# Designing a minibinder for the protease Prp

The target is the ribosomal processing cysteine protease Prp from Bacillota.

Target sequence: MINVLIKKKDNQIINLKVTGHANSDVYGKDLVCAGVSTASIGVLNMLVKKGFLANHLGKIEIDEGYINIVVDHKDDVCQVVLETLETTFETMVEDYGQFIKISKVEV

Starting binder: SERSRFRRLAKREKKDFARRVAEHYREEYGADEEDERILALVDEDDDEDFERLGRFFERKAEEYGDSLFRLAAAAAYALEELVREERER

All structures and binding effects here are computed rather than measured, and may be mistaken.

## Candidate 1

Q: What happens when the starting binder takes Lys11Arg + Tyr25Leu + Glu28Arg?

A: It ranks far lower, so the starting design remains the baseline. Of these binder residues, only Glu28 reaches the target, brushing Tyr27. The candidate cannot be placed reliably, leaving no new contacts to compare. Losing Tyr25 might disturb the binder's own fold.

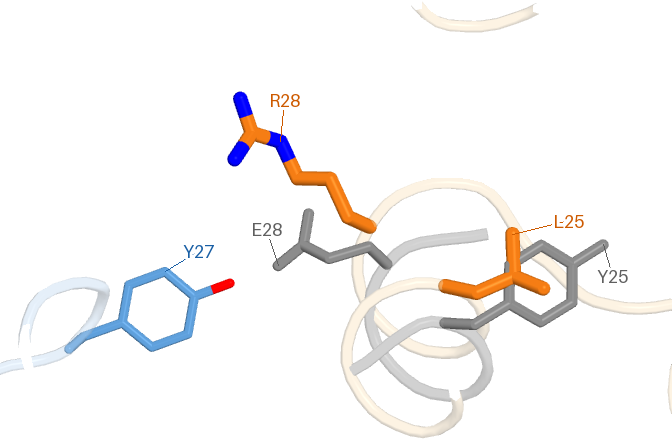
Glu28Arg and Tyr25Leu with target Tyr27, showing old side chains in gray, new ones in orange and target residues in blue. Dashes in these pictures mark polar contacts in a single prediction; the discussion ignores those that don't recur across predictions.

## Candidate 2

Q: How does Arg5Phe + Phe6Tyr, early in the binder's first helix, fare?

A: It ranks higher and becomes the baseline. Where Arg5 only grazes target Ile62, Phe5 packs against it, and Tyr6 keeps the old ring's contacts with target Leu44, Asn45, Val48 and Ile60. Aromatic rings plausibly suit this largely hydrophobic patch, though neither edit can take the credit alone.

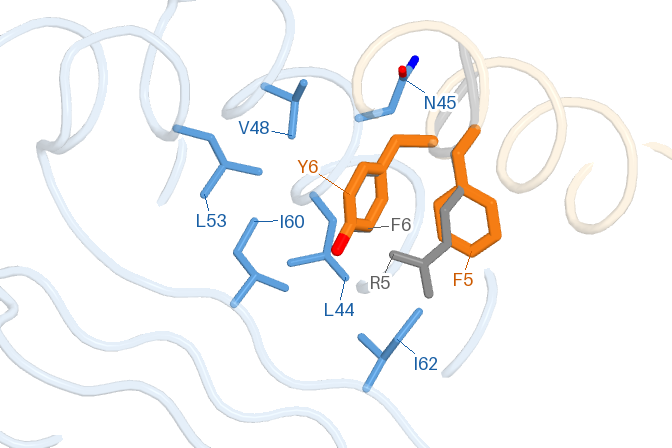
Phe6Tyr and Arg5Phe with target Leu44, Asn45, Val48, Leu53, Ile60 and Ile62.

## Candidate 3

Q: Glu2Asp + Glu13Lys shortens one acid and reverses the charge of another. What follows?

A: A predicted gain, and both edits are kept. Binder position 2 still rests against target Leu53. Lys13 gives up glutamate's hydrogen bond to target Ser37, keeps the Ile41 contact and the backbone hydrogen bond with Thr38, and adds packing against Thr38. Lysine's longer hydrocarbon stem may fit this surface better, but its effect is not isolated.

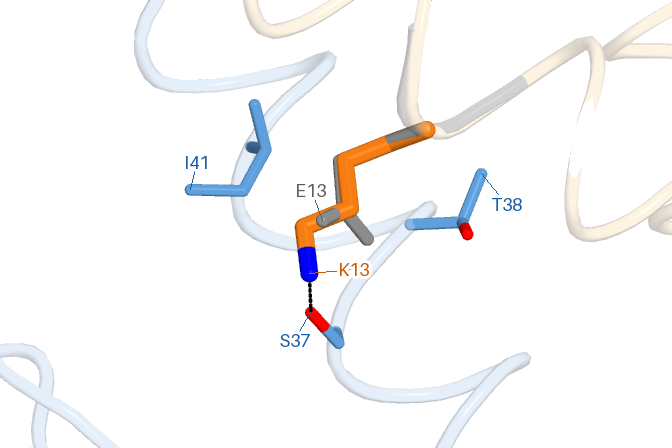
Glu13Lys with target Ser37, Thr38 and Ile41.

## Candidate 4

Q: What if Arg7Gln + Asp45Asn replaces two binder charges with amides?

A: The ranking hardly moves, and the baseline stays. Gln7 keeps the backbone hydrogen bond with target Asn45, which apparently does not require arginine. The binder's own residue 45 lies in a loop and makes no lasting target contact in either form.

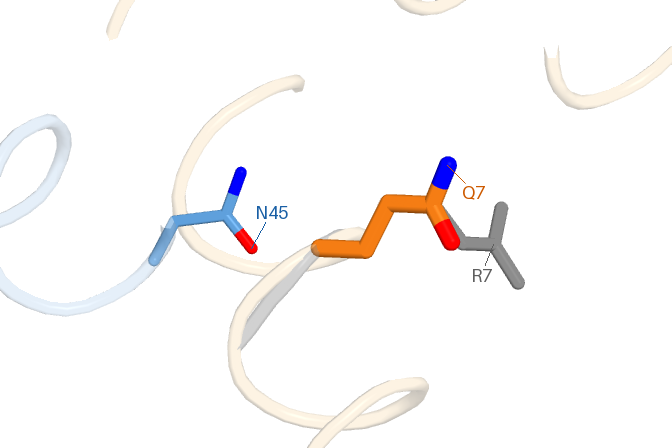
Arg7Gln with target Asn45.

## Candidate 5

Q: Where does Ser4Leu + His24Tyr + Leu71Val rank?

A: About level with the baseline, which is retained. Binder position 4 stays off the target, and either ring at 24 lies against target Leu31. In the binder's fourth helix, the shorter Val71 holds target Met92 but loses Gly35, while elsewhere binder Arg20 gains a salt bridge to target Asp30. These changes may cancel, or each may matter little.

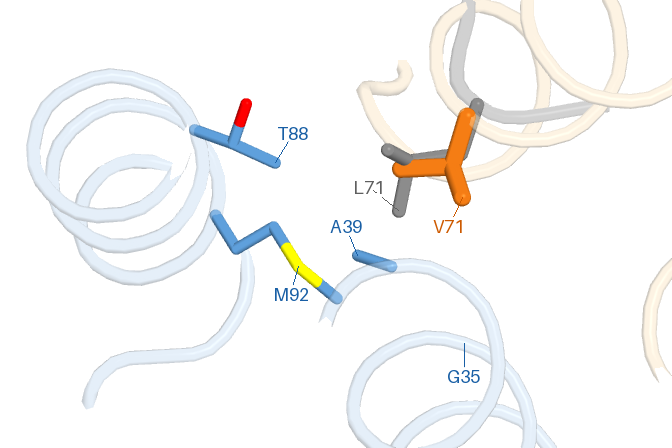
Leu71Val with target Gly35, Ala39, Thr88 and Met92.

## Candidate 6

Q: And the same valine in different company, Leu71Val + Glu88Ala?

A: The modelled interaction is essentially unchanged, and neither edit is adopted. Val71 again keeps target Met92 and lets go of Gly35, while binder position 88 stays outside the interface. The Gly35 contact seems dispensable here.

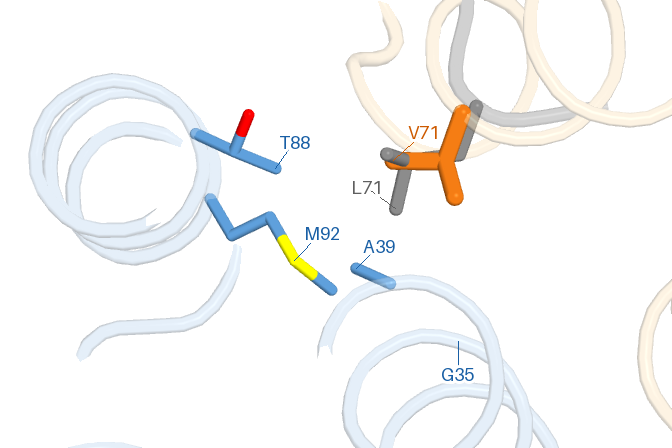
Leu71Val among target Gly35, Ala39, Thr88 and Met92.

## Candidate 7

Q: Lys15Leu + Arg20Gln removes two positive charges. What is the effect?

A: The candidate ranks much the same, so the baseline holds. Binder position 15 does not engage the target. Arg20 only skims target Asn23, Asp30, Leu31 and Ala34, and Gln20 skims all but Asn23, so there is probably little to lose.

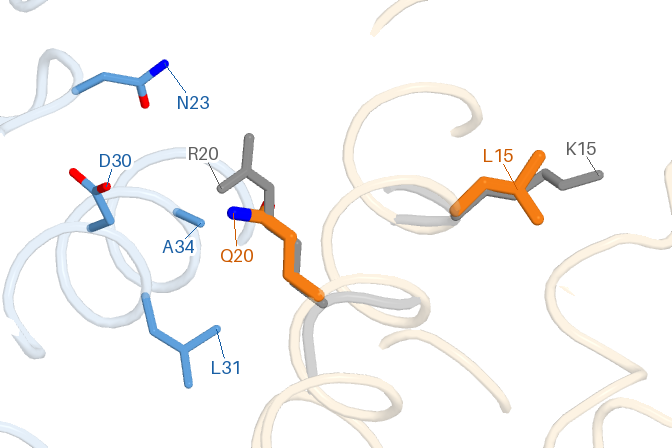
Arg20Gln and Lys15Leu with target Asn23, Asp30, Leu31 and Ala34.

## Candidate 8

Q: What do you expect from Tyr6Met + Leu9Tyr + Leu82Ser?

A: It brings a large predicted loss and is dropped. In the baseline, binder Tyr6 covers the target patch around Leu44 and Val48, Leu9 sits against target Ile41, and Leu82 grazes target Asn45. The candidate has no dependable bound structure. Removing the ring at 6, crowding position 9 or unsettling the fourth helix could each contribute.

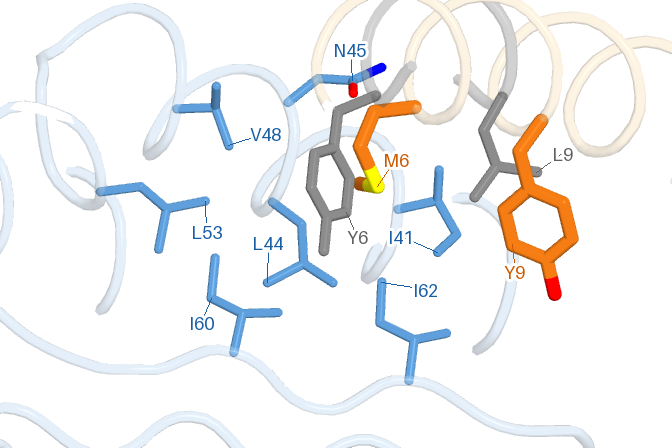
Tyr6Met and Leu9Tyr with target residues including Ile41, Leu44, Val48 and Ile60.

## Candidate 9

Q: How does Arg3His + Leu9Met + Glu28Phe, all in the first helix, compare?

A: It ranks far worse, and the baseline stands. Arg3 packs against target Val48, whereas His3 only brushes Val48 and Asn45, and binder Phe5 loses target Ile62. Yet Met9 and Tyr6 now reach Ile62, Phe28 settles against target Tyr27, Ala10 meets target Ile41, and Arg20 pairs with target Asp30. With so much gained, the contacts do not readily explain the drop.

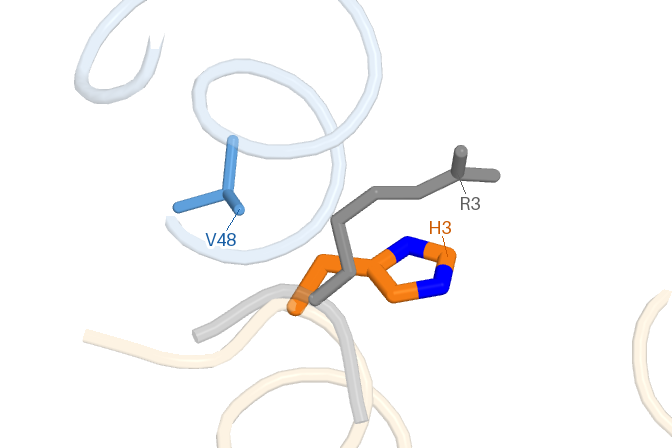
Arg3His with target Val48.

## Candidate 10

Q: What comes of Arg20Asn + Leu71Val?

A: The modelled interaction gets much weaker, so the pair is discarded. Asn20 loses the faint contacts with target Asn23 and Asp30, and Val71 loses target Gly35 as before. Since candidates carrying Val71 or Gln20 hold level, suspicion falls on asparagine or on the combination. Asparagine is a poor helix former and may unsettle the first helix.

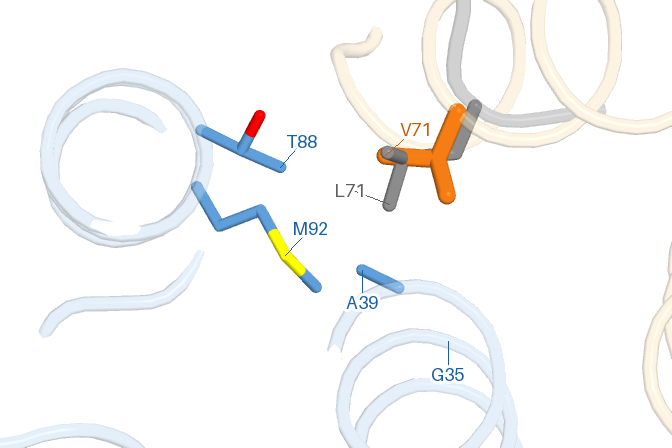
Leu71Val shown with target Gly35, Ala39, Thr88 and Met92.

## Candidate 11

Q: What does Arg7Gln + Lys14His + Asp32Thr do?

A: It is expected to help, and all three edits enter the baseline. Lys14 only grazes target Thr38 and Gly42, but His14 forms backbone and side-chain hydrogen bonds with Thr38. Gln7 keeps its bond with target Asn45, and loop residue 32 stays off the target. Elsewhere, binder Arg20 bridges to target Asp30, and Leu71 adds packing against target Thr38 and Ala39. Histidine's ring can pair with a threonine hydroxyl, making it a plausible contributor, but the gain belongs to the set.

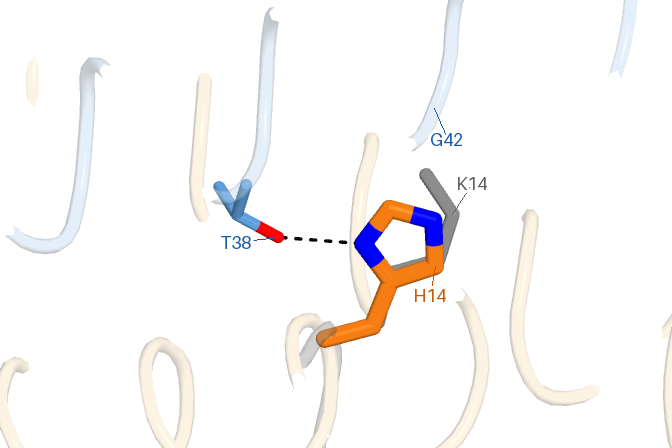
Lys14His with target Thr38 and Gly42.

## Candidate 12

Q: How does the binder respond to Tyr6Leu + Ala10Thr?

A: It ranks much lower, and the edits are left behind. Leu6 keeps target Leu44 and Val48 but misses Asn45, Ile60 and Ile62, all of which Tyr6 reaches in this baseline. Thr10 only skims target Ile41 and Asn45, where alanine fits against Asn45. Binder Arg3 and Gln7 lose their hydrogen bonds with Asn45, and Asp2 leaves target Leu53. A smaller residue at 6 and a branched one at 10 may together unseat this end of the helix.

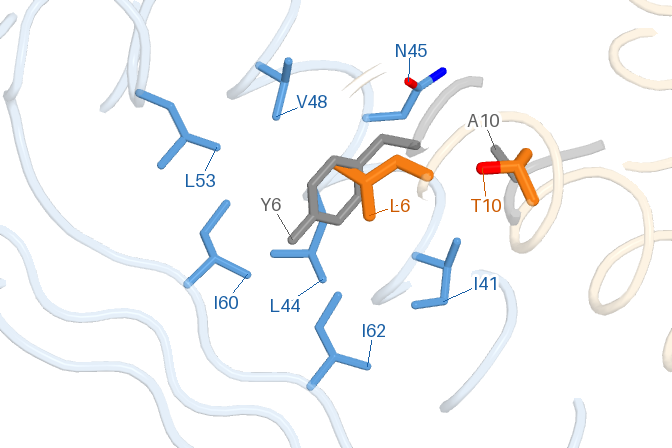
Tyr6Leu and Ala10Thr with target residues including Ile41, Leu44, Asn45, Val48 and Ile60.

## Candidate 13

Q: Arg20Ala + Glu88Ala + Arg89Gln removes three binder charges. Where does it land?

A: About where the baseline does, so nothing is carried forward. Positions 88 and 89 lie outside the interface. Ala20 gives up the salt bridge to target Asp30 and just brushes Leu31. Binder His14 also loses its side-chain bond to target Thr38, and Leu71 its packing against Thr38 and Ala39. These contacts arrive with candidate 11, so they may not be what explains its gain.

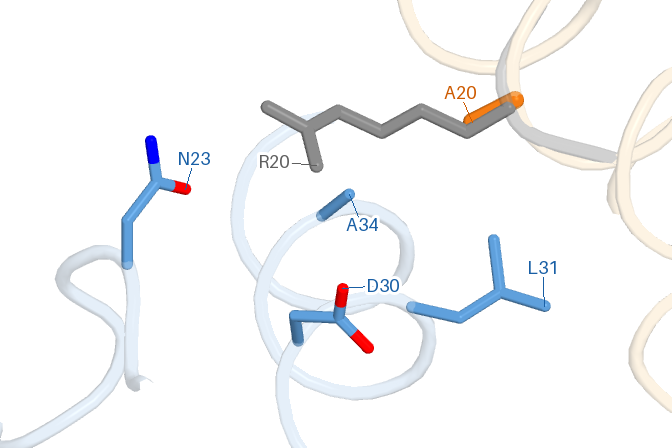
Arg20Ala with target Asn23, Asp30, Leu31 and Ala34.

## Candidate 14

Q: What about Leu9Phe + Ser67Arg + Glu81Asp?

A: This set is expected to hurt badly and is not kept. In the baseline, Leu9 meets target Ile41, Ser67 makes backbone and side-chain hydrogen bonds with target Asp95, and Glu81 grazes target Lys49. No trustworthy placement emerges for the candidate. Although arginine complements Asp95 in charge, it may not fit where serine does, and Phe9 may also be too bulky.

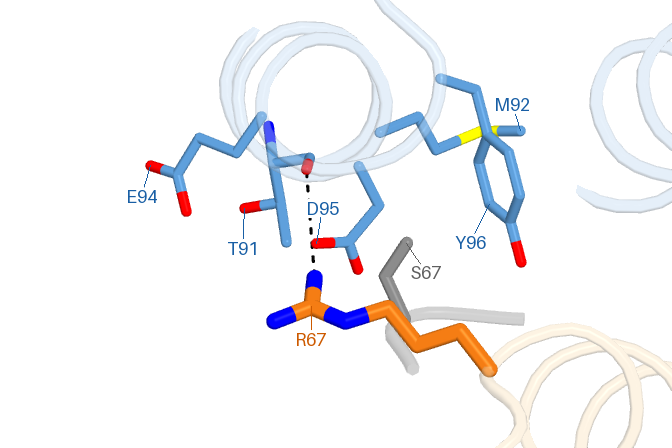
Ser67Arg with target Thr91, Met92, Glu94, Asp95 and Tyr96.

## Candidate 15

Q: How does Asp2Thr + Phe17Trp + Gly65Tyr turn out?

A: The predicted loss is large, and the baseline remains. Thr2 loosens its hold on target Leu53, Tyr65 loses glycine's light touch on target Asp95, and Trp17 covers the same target residues as Phe17: Leu31, Ala34, Gly35 and Thr38. Binder Lys13 gains a hydrogen bond to target Ser37, but His14 loses its side-chain bond to Thr38, and binder Asp66 and Leu71 stop packing against target Tyr96 and Gly35, respectively. The added bulk may shift both helices.

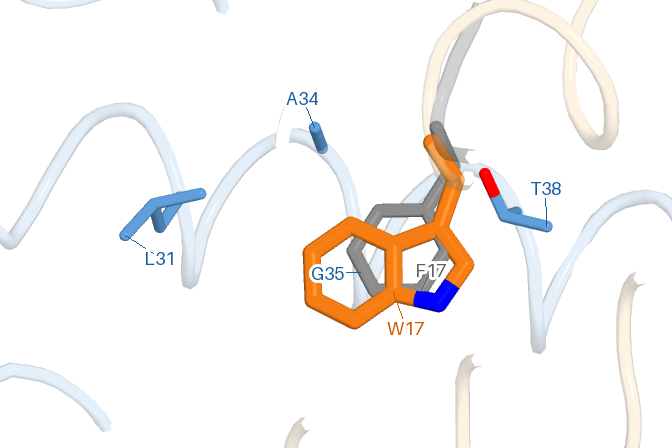
Phe17Trp with target Leu31, Ala34, Gly35 and Thr38.

## Candidate 16

Q: What results from His14Gln + Phe17Ser + Ser67Tyr?

A: The candidate ranks far worse and is set aside. Its position on the target is too uncertain to read contacts from. The edits replace the binder's hydrogen-bonding partners for target Thr38 and Asp95 and remove the ring lying over target Ala34 and Gly35. Serine is unlikely to fill that space, but any of the three could be responsible.

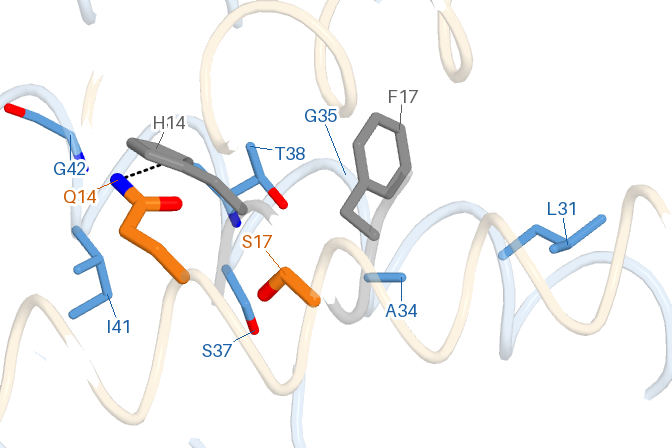
Phe17Ser and His14Gln with target residues including Leu31, Ala34, Gly35 and Thr38.

## The final design and what Prp wants

Candidate 11 is the best design and ranks far higher than the start. It carries Glu2Asp + Arg5Phe + Phe6Tyr + Arg7Gln + Glu13Lys + Lys14His + Asp32Thr, and its interface is predicted with confidence.

Final binder: SDRSFYQRLAKRKHKDFARRVAEHYREEYGATEEDERILALVDEDDDEDFERLGRFFERKAEEYGDSLFRLAAAAAYALEELVREERER

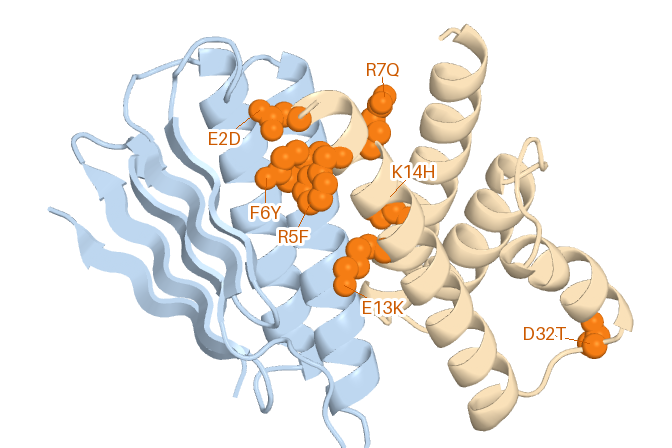
The whole final complex, with the target pale blue, the binder pale orange and side chains that differ from the start as orange spheres.

The predictions favor a first helix anchored by aromatic rings: binder Tyr6 on the target patch of Leu44, Val48, Ile60 and Ile62, and Phe17 over target Leu31, Ala34, Gly35 and Thr38. Between them, they favor Leu9 against target Ile41, a small Ala10 against target Asn45, and the long Lys13 and hydrogen-bonding His14 at target Thr38. Binder Arg3 and Gln7 also bond with Asn45, although arginine serves similarly at 7.

In the fourth helix, the favored design keeps a small, polar Ser67 at target Asp95, hydrophobic Leu68 and Leu71 against target Tyr96 and Met92, respectively, and acidic Glu85 opposite target Lys49. The salt bridge from binder position 20 appears optional.

The predictions argue against losing the ring at 6, resizing the residue at 17, enlarging 9, 10 or 67, and putting histidine at 3 or asparagine at 20. Each warning comes from edits made together, so none is established for a single position.